Student: A tryptophan near the end of the target's chain stands out at this site. What surrounds it?

Tutor: The target is adenylyl-sulfate kinase from Opitutus sp. GAS368, or possibly one domain of it. That tryptophan sits on a helix mixing greasy and charged side chains, and a helix from early in the chain completes the site. Every structure and outcome here is computed rather than measured.

Student: The target sequence is: MFWFFGLSGAGKTTLATGLAEGLRAEGRTVLLLDGDELRAGLCHDLGFSDDARAENIRRAAELAKLAKEQGQVVLAAFITPRENLRRLVRSIIGVDRLDMIWVDAPLEVCRRRDPKGLYQRSAAGMVPFFTGVDSIFEKPVRPELRMQTDRHTVEELQLELMKFCWKRFG

The starting design, a 68-residue minibinder, is: QEDREREEEEREEAKIRKALRMYNRARRRREERGDENDEDRESLRRLWKLMMILLRKIEEFERWRRRR

Co-folded model of the target and the binder:
């Protein structure tokens, strides 16, 4: 399974949804787990404290584990800002069954893109604890794939992702 | 000989990147028009399947070459 992580606005959803749509077109059963969608439902009870963020990630990883055991392809898109959260994901899912994909763009690029308006609202004081602005995003130690969305076109990155996916599932 | 094989790979990858641009353009149009146009959905499916055929041929050729 693939776990996309990185700042808001880095391109996680674009890459994950593009791949999910393609895999579904091949007849694959794909579960797409998105942090914003989980907070609207399964994780509606969770805030943005460090403990709440860890619990959000834990629930998503456990759900991914169950879905994967039932033969689904699982794609996850979560900021996952700290190494201890990334280690938690690896411990739940298993290192041999998980590829963590760093969707890497500098904060200033993400702020300029601002696809959900979150950076604009954060500047107005309306989004507390916003990762990259009010809280830290740690550079990962060993992601299985680094996708630099500020240095490559989306098509170049999608081709690289398709090759990576082929090596895992082909 | 290796330079010719590398150039051939790059040409095939360029074809996939071109198809990806078409795929992404079609996805954007569907998002703008809503998810009601079955022709757009069929076009996306055909483009993806074409790209996977091209990618499979490239990756299988690379495996064969590396065994030599």
């Amino acid at each position: 399974m693939f776990w996309f992580f990185g700042l808001s606005g880095a391109g996680k959803t674009t890459l994950a949804t593009g791949l999910a749509e393609g895999l579904r077109a091949e007849g694959r059963t794909v579960l797409l787990l998105d942090g914003d969608e989980l907070r609207a439902g399964l994780c509606h009870d969770l805030g943005f404290s460090d403990d709440a963020r860890a619990e959000n990630i834990r629930r998503a990883a456990e759900l991914a584990k169950l879905a994967k055991e039932q033969g689904q392809v699982v794609l996850a898109a979560f900021i996952t800002p700290r190494e201890n959260l990334r280690r938690l994901v690896r411990s739940i899912i298993g290192v041999d069954r998980l590829d963590m994909i760093w969707v890497d763009a500098p904060l200033e690029v993400c702020r300029r893109r601002d696809p959900k308006g979150l950076y604009q609202r954060s500047a107005a004081g309306m989004v507390p604890f916003f990762t990259g602005v009010d809280s830290i995003f740690e550079k990962p130690v060993r992601p299985e794939l680094r996708m630099q969305t500020d240095r490559h076109t989306v098509e170049e990155l999608q081709l690289e992702l398709m090759k990576f996916c082929w090596k895992r599932f082909g | 000989q290796e330079d010719r094989e590398r150039e051939e790979e790059e040409r095939e990858e360029a074809k996939i990147r071109k198809a990806l641009r078409m795929y992404n353009r079609a996805r954007r149009r569907r998002e703008e028009r809503g998810d009601e146009n079955d022709e757009d959905r069929e076009s996306l499916r055909r483009l993806w399947k074409l790209m996977m055929i091209l990618l499979r041929k490239i990756e299988e050729f690379e495996r064969w070459r590396r065994r030599r």

How do they meet?

Tutor: Two binder helices lie against the site. Each trial edits the running best and is compared with it.

Student: Trial 1 makes Arg27Gln in the binder's first helix and Trp48Gln in its second. What happens?

Tutor: Computed binding goes down sharply. Arg27 originally hydrogen-bonds to target Thr17 and forms a salt bridge with Glu21. Trp48 rests on target Leu19, Gly22, Glu26 and Met162, hydrogen-bonding to Glu26 and the Gly22 backbone. Glutamine supplies neither the charge nor the broad ring, but no reliable pose emerges, and the blame cannot be divided.

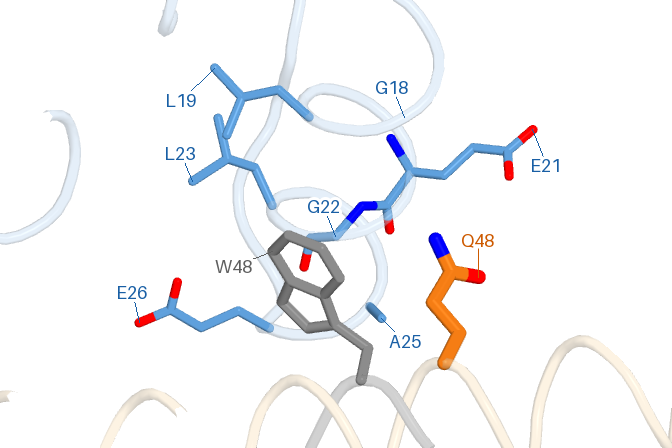
Trp48Gln is shown near target Leu19, Gly22 and Glu26, with the old side chain gray, the new one orange and target residues blue. Here and below, any dashes link polar atoms that lie close in one sampled model; the text counts only contacts that most of the models share.

Student: And Ile16Val, in the first helix?

Tutor: It brings a large predicted loss. Ile16 leans on target Leu159, whereas the valine design has no dependable placement. Valine is one carbon shorter and may not reach, though that is a striking effect for so small an edit.

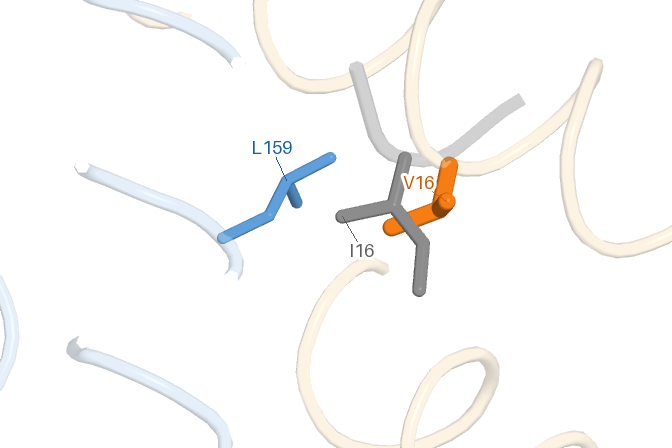
Ile16Val is shown beside target Leu159.

Student: What about Leu55Lys, in the second helix?

Tutor: Predicted binding is reduced. Leucine packs against target Met162 and Lys163, while lysine touches Trp166 instead. A positive charge probably suits neither the greasy methionine nor the neighboring lysine. Binder Tyr23 also trades its hydrogen bonds to the target's Gly18 and Gly22 backbone for one to Glu21, and Arg27 lets go of Thr17.

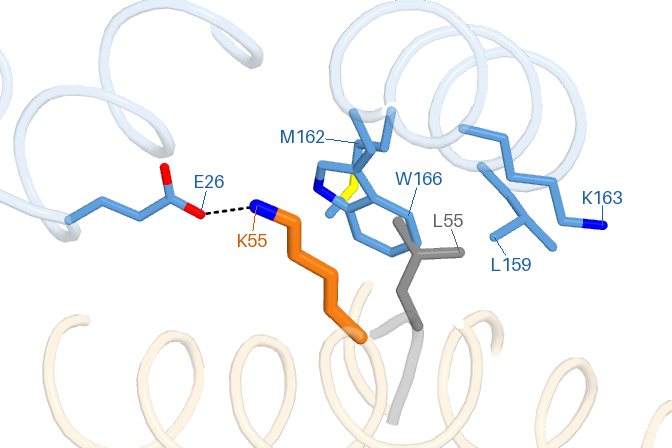
Leu55Lys is shown with target Met162, Lys163 and Trp166.

Student: Trial 4 pairs Arg27Tyr with Arg63Leu, late in the second helix.

Tutor: The pair is predicted to destabilize the complex severely. Arg63 only grazes target Trp166, while Arg27 engages Thr17 and Glu21. A rigid tyrosine ring may fit badly there, but with paired edits and no credible pose, that remains a guess.

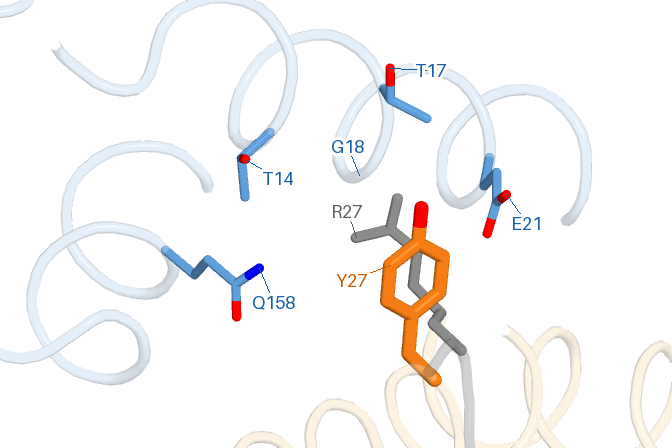
Arg27Tyr is shown near target Thr17, Gly18 and Glu21.

Student: How does Arg27His do alone?

Tutor: Computed binding falls steeply, and the binder finds no convincing position. Histidine is shorter and mostly neutral, so it is unlikely to reproduce arginine's links to target Thr17 and Glu21. This trial cannot distinguish the cost of losing them from the cost of accommodating a ring.

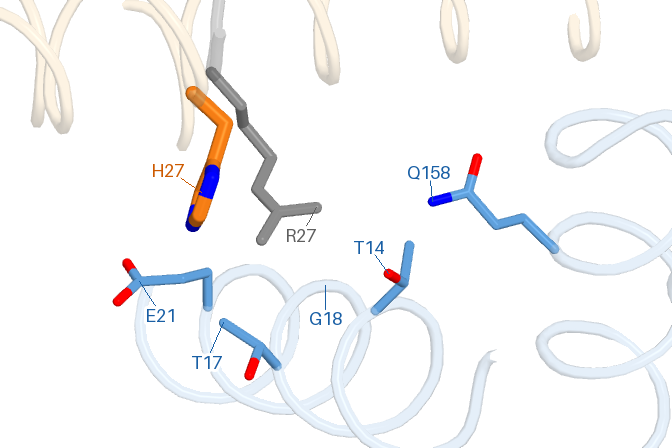
Arg27His is shown with target Thr14, Thr17 and Glu21.

Student: Next are Glu13Asp in the first helix and Lys49Asp in the second.

Tutor: Together they give a large predicted loss, with no trustworthy pose. Glu13 lies against target Leu159 and pairs with Lys163, while Lys49 merely brushes Ala25. Aspartate shortens the first and reverses the charge of the second, near the target's acidic Glu26. It also favors helices less, so either edit could contribute.

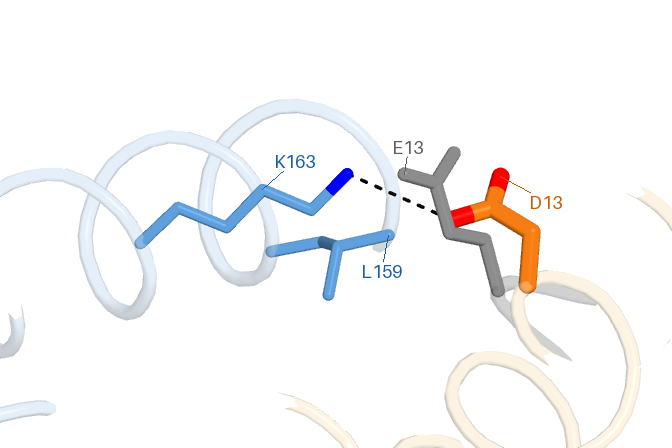
Glu13Asp is shown beside target Leu159 and Lys163.

Student: What does Asn24Gln do in the first helix?

Tutor: Predicted binding is greatly reduced. Asn24 hydrogen-bonds to target Glu155 and Gln158. Glutamine carries the same amide one carbon farther out, yet its complex cannot be modelled with confidence. I infer that these hydrogen bonds require a particular reach.

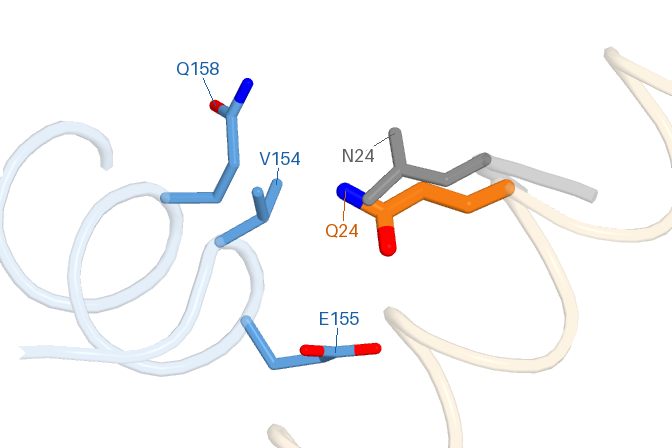
Asn24Gln is shown with target Glu155 and Gln158.

Student: Trial 8 combines Glu13Asp with Glu59Lys, in the second helix.

Tutor: Computed binding goes down. Asp13 keeps the contact with target Leu159 and the bridge to Lys163, so the shorter acid can reach. Lys59 touches target Trp166 as glutamate does, but puts a positive charge near Lys163. Repulsion is plausible, although neither edit is isolated. Binder Tyr23 and Arg27 shift as in trial 3, and a new bridge from binder Arg56 to target Glu26 evidently fails to compensate.

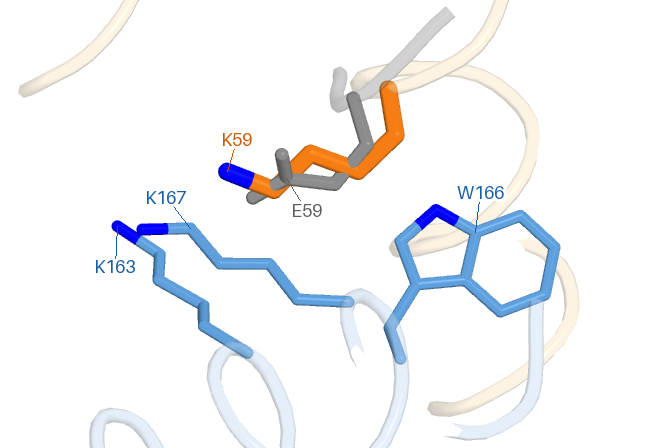
Glu59Lys is shown with target Lys163, Trp166 and Lys167.

Student: And Arg17Pro in the first helix, with Lys49Tyr in the second?

Tutor: They are predicted to destabilize the complex. Arg17 rests against target Glu156, whereas proline only skims Leu159, and Tyr49 gives up lysine's faint touch on Ala25. Binder Glu13 loses target Leu159, Tyr23 loses its bond to Gly22, and Arg27 its bond to Thr17. Those all lie along the first helix, which proline may distort, though tyrosine could share the blame.

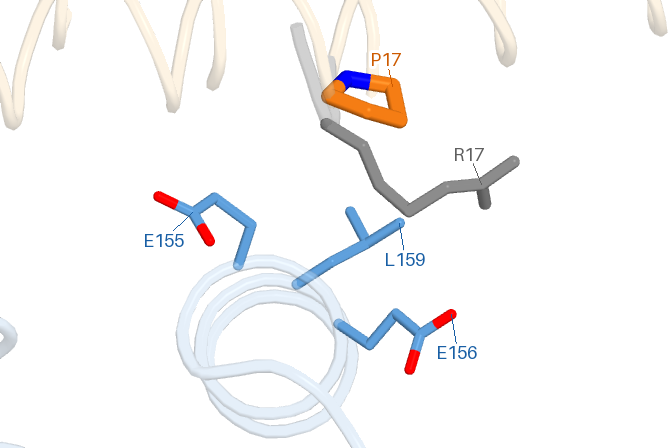
Arg17Pro is shown near target Glu155, Glu156 and Leu159.

Student: Trial 10 is Leu44Met, in the second helix.

Tutor: Computed binding goes up, and this becomes the running best. Leucine scarcely reaches target Glu21, but methionine packs against it. Its longer, flexible chain probably settles along the glutamate's carbon stem, since even charged residues offer some greasy surface. Binder Arg27 also gains a hydrogen bond to the target's Thr14 backbone.

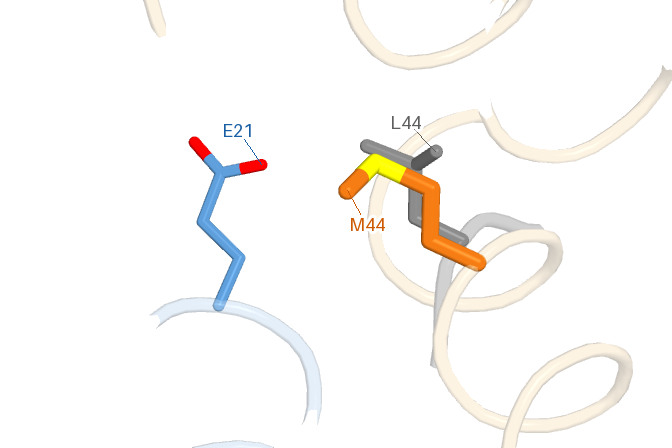
Leu44Met is shown beside target Glu21.

Student: With Met44 carried forward, what do Arg45Phe and Arg63Met do in that helix?

Tutor: Predicted binding is essentially unchanged, so neither is kept. Phenylalanine covers target Ala25 as arginine does, and Met63 drops a marginal touch on Trp166. A small alanine seems to accept either an aromatic ring or arginine's stem.

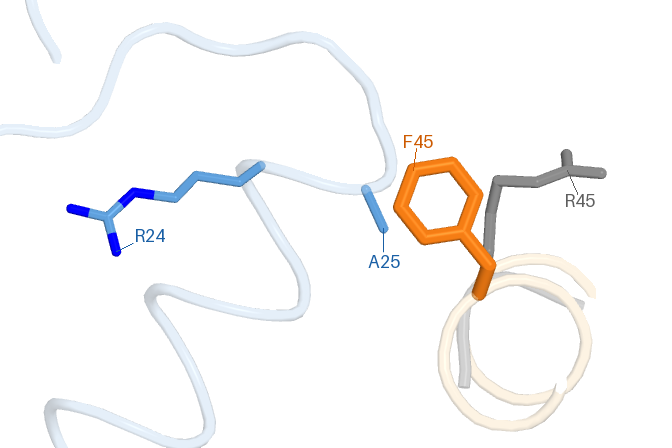
Arg45Phe is shown with target Arg24 and Ala25.

Student: What about Leu20Phe in the first helix, with Glu62Asp in the second?

Tutor: That is a large predicted loss, leaving no reliable pose. Leu20 nestles among target Glu155, Gln158, Leu159 and Met162, where phenylalanine may be too bulky. Glu62 forms a salt bridge with target Lys163, which aspartate may be too short to keep. Either or both could be responsible.

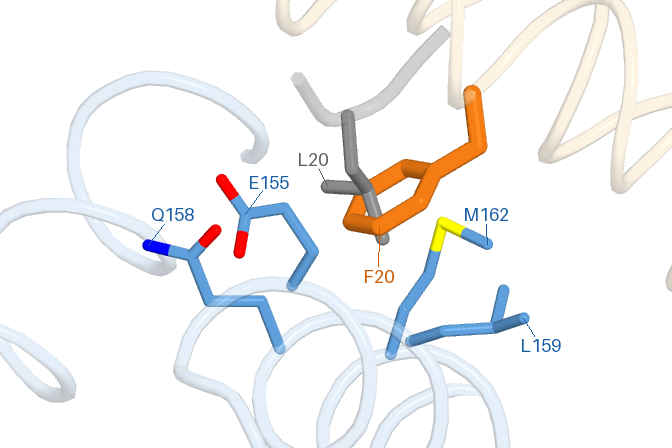
Leu20Phe is shown among target Glu155, Gln158, Leu159 and Met162.

Student: Trial 13 makes Arg27Lys and, in the second helix, Ile58Glu.

Tutor: Computed binding drops sharply, and the placement becomes uncertain. In the running best, Arg27 touches target Thr14, Thr17, Gly18 and Glu21. Lysine keeps the charge but lacks arginine's flat, hydrogen-bonding head. Ile58 hardly meets target Lys163, though a charge there might disturb the binder's own packing. The effects cannot be separated.

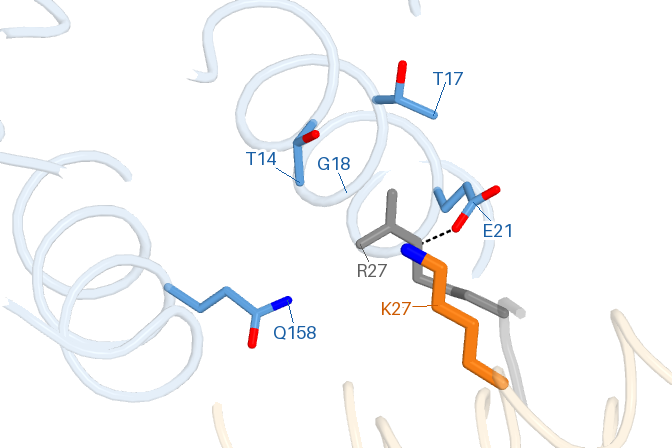
Arg27Lys is shown with target Thr14, Thr17, Gly18 and Glu21.

Student: And Glu31Arg in the first helix, with Glu59Met in the second?

Tutor: Predicted binding is improved, and both join Met44 in the running best. Glu59 packs only on target Trp166, while methionine also lies along Lys163 and Lys167. An uncharged chain can cover the ring and the lysine stems without the repulsion suspected in trial 8. Position 31 has no lasting target contact either way, but arginine could act through overall charge or helix stability, so methionine cannot take sole credit.

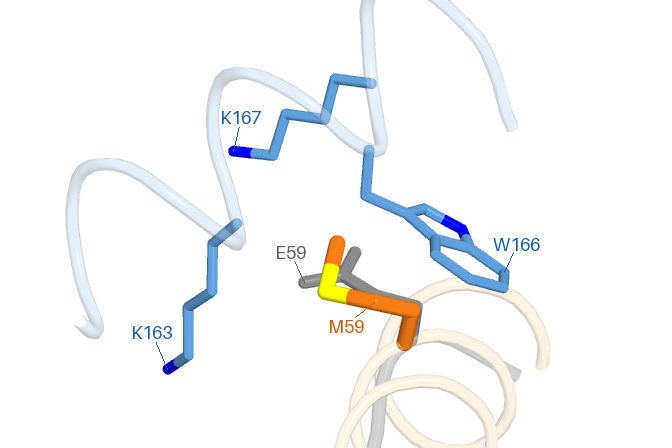
Glu59Met is shown with target Lys163, Trp166 and Lys167.

Student: What happens with Arg27Ala?

Tutor: Computed binding stays about level, and the edit is not kept. Arginine's hydrogen bonds and salt bridge disappear, leaving alanine just brushing target Glu21.

So those contacts look dispensable in this design. Perhaps the other replacements fit awkwardly where alanine stays out of the way, or the edits kept since then add tolerance. Of the earlier replacements, only histidine appears alone, and the contacts do not settle the matter.

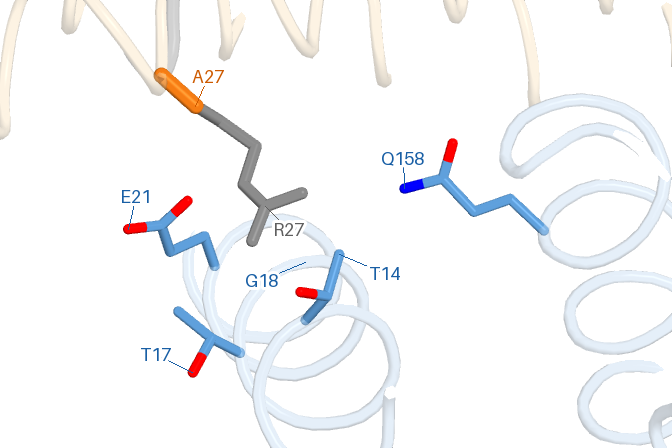
Arg27Ala is shown near target Thr17, Gly18 and Glu21.

Student: Trial 16 pairs Arg6Gln in the first helix with Trp48Tyr in the second.

Tutor: They are predicted to destabilize the complex greatly. Position 6 has no stable target contact before or after. Tyr48 still touches target Gly22 and Glu26, but loses tryptophan's hydrogen bonds and its packing on Leu19 and Met162. Binder Tyr23 loses its bonds to the target backbone too. The smaller ring is the likelier cause, apparently unable to span both target helices, though it is not isolated.

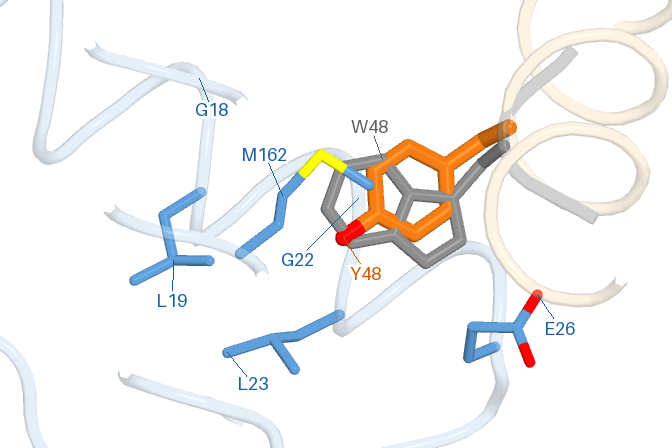
Trp48Tyr is shown with target Leu19, Gly22, Glu26 and Met162.

Student: Which design is best overall?

Tutor: The one from trial 14, carrying Glu31Arg, Leu44Met and Glu59Met. Its predicted binding is far better than the starting design's, and its interface is modelled with confidence.

Its sequence is: QEDREREEEEREEAKIRKALRMYNRARRRRRERGDENDEDRESMRRLWKLMMILLRKIMEFERWRRRR

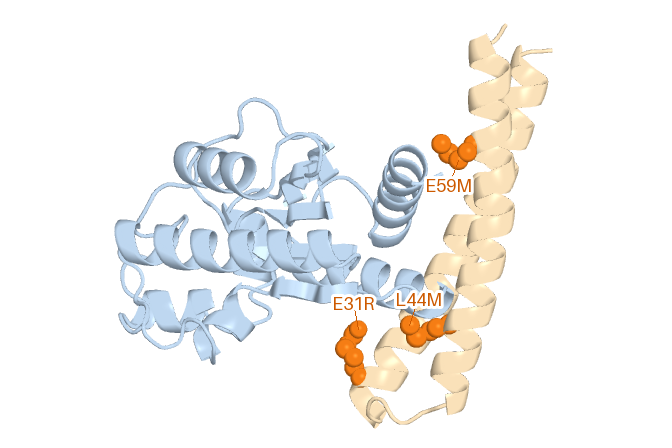
The whole final complex is shown with the target pale blue, the binder pale orange and side chains that differ from the start as orange spheres.

Student: So what does this target want from a binder?

Tutor: The predictions favor a close-fitting hydrophobic center: binder Ile16 and Leu20 against target Leu159, Leu55 against Met162, and Trp48 reaching from Leu19 to Met162. Around it, they favor binder Asn24 bonding to target Glu155 and Gln158, Tyr23 bonding to the Gly18 and Gly22 backbone, and acids at 13 and 62 facing Lys163. Flexible methionine suits binder position 44, against target Glu21, and probably 59, against Trp166 and its neighboring lysines. Binder position 27 accepts arginine or, in the final design, alanine, while 45 and 63 look tolerant.

They argue against shortening Ile16, lengthening Asn24, or placing lysine at 55 or histidine at 27. With less certainty, because the edits come in pairs, they also disfavor a smaller residue at 48, a bulkier one at 20, positive charge at 59 and proline within the first helix.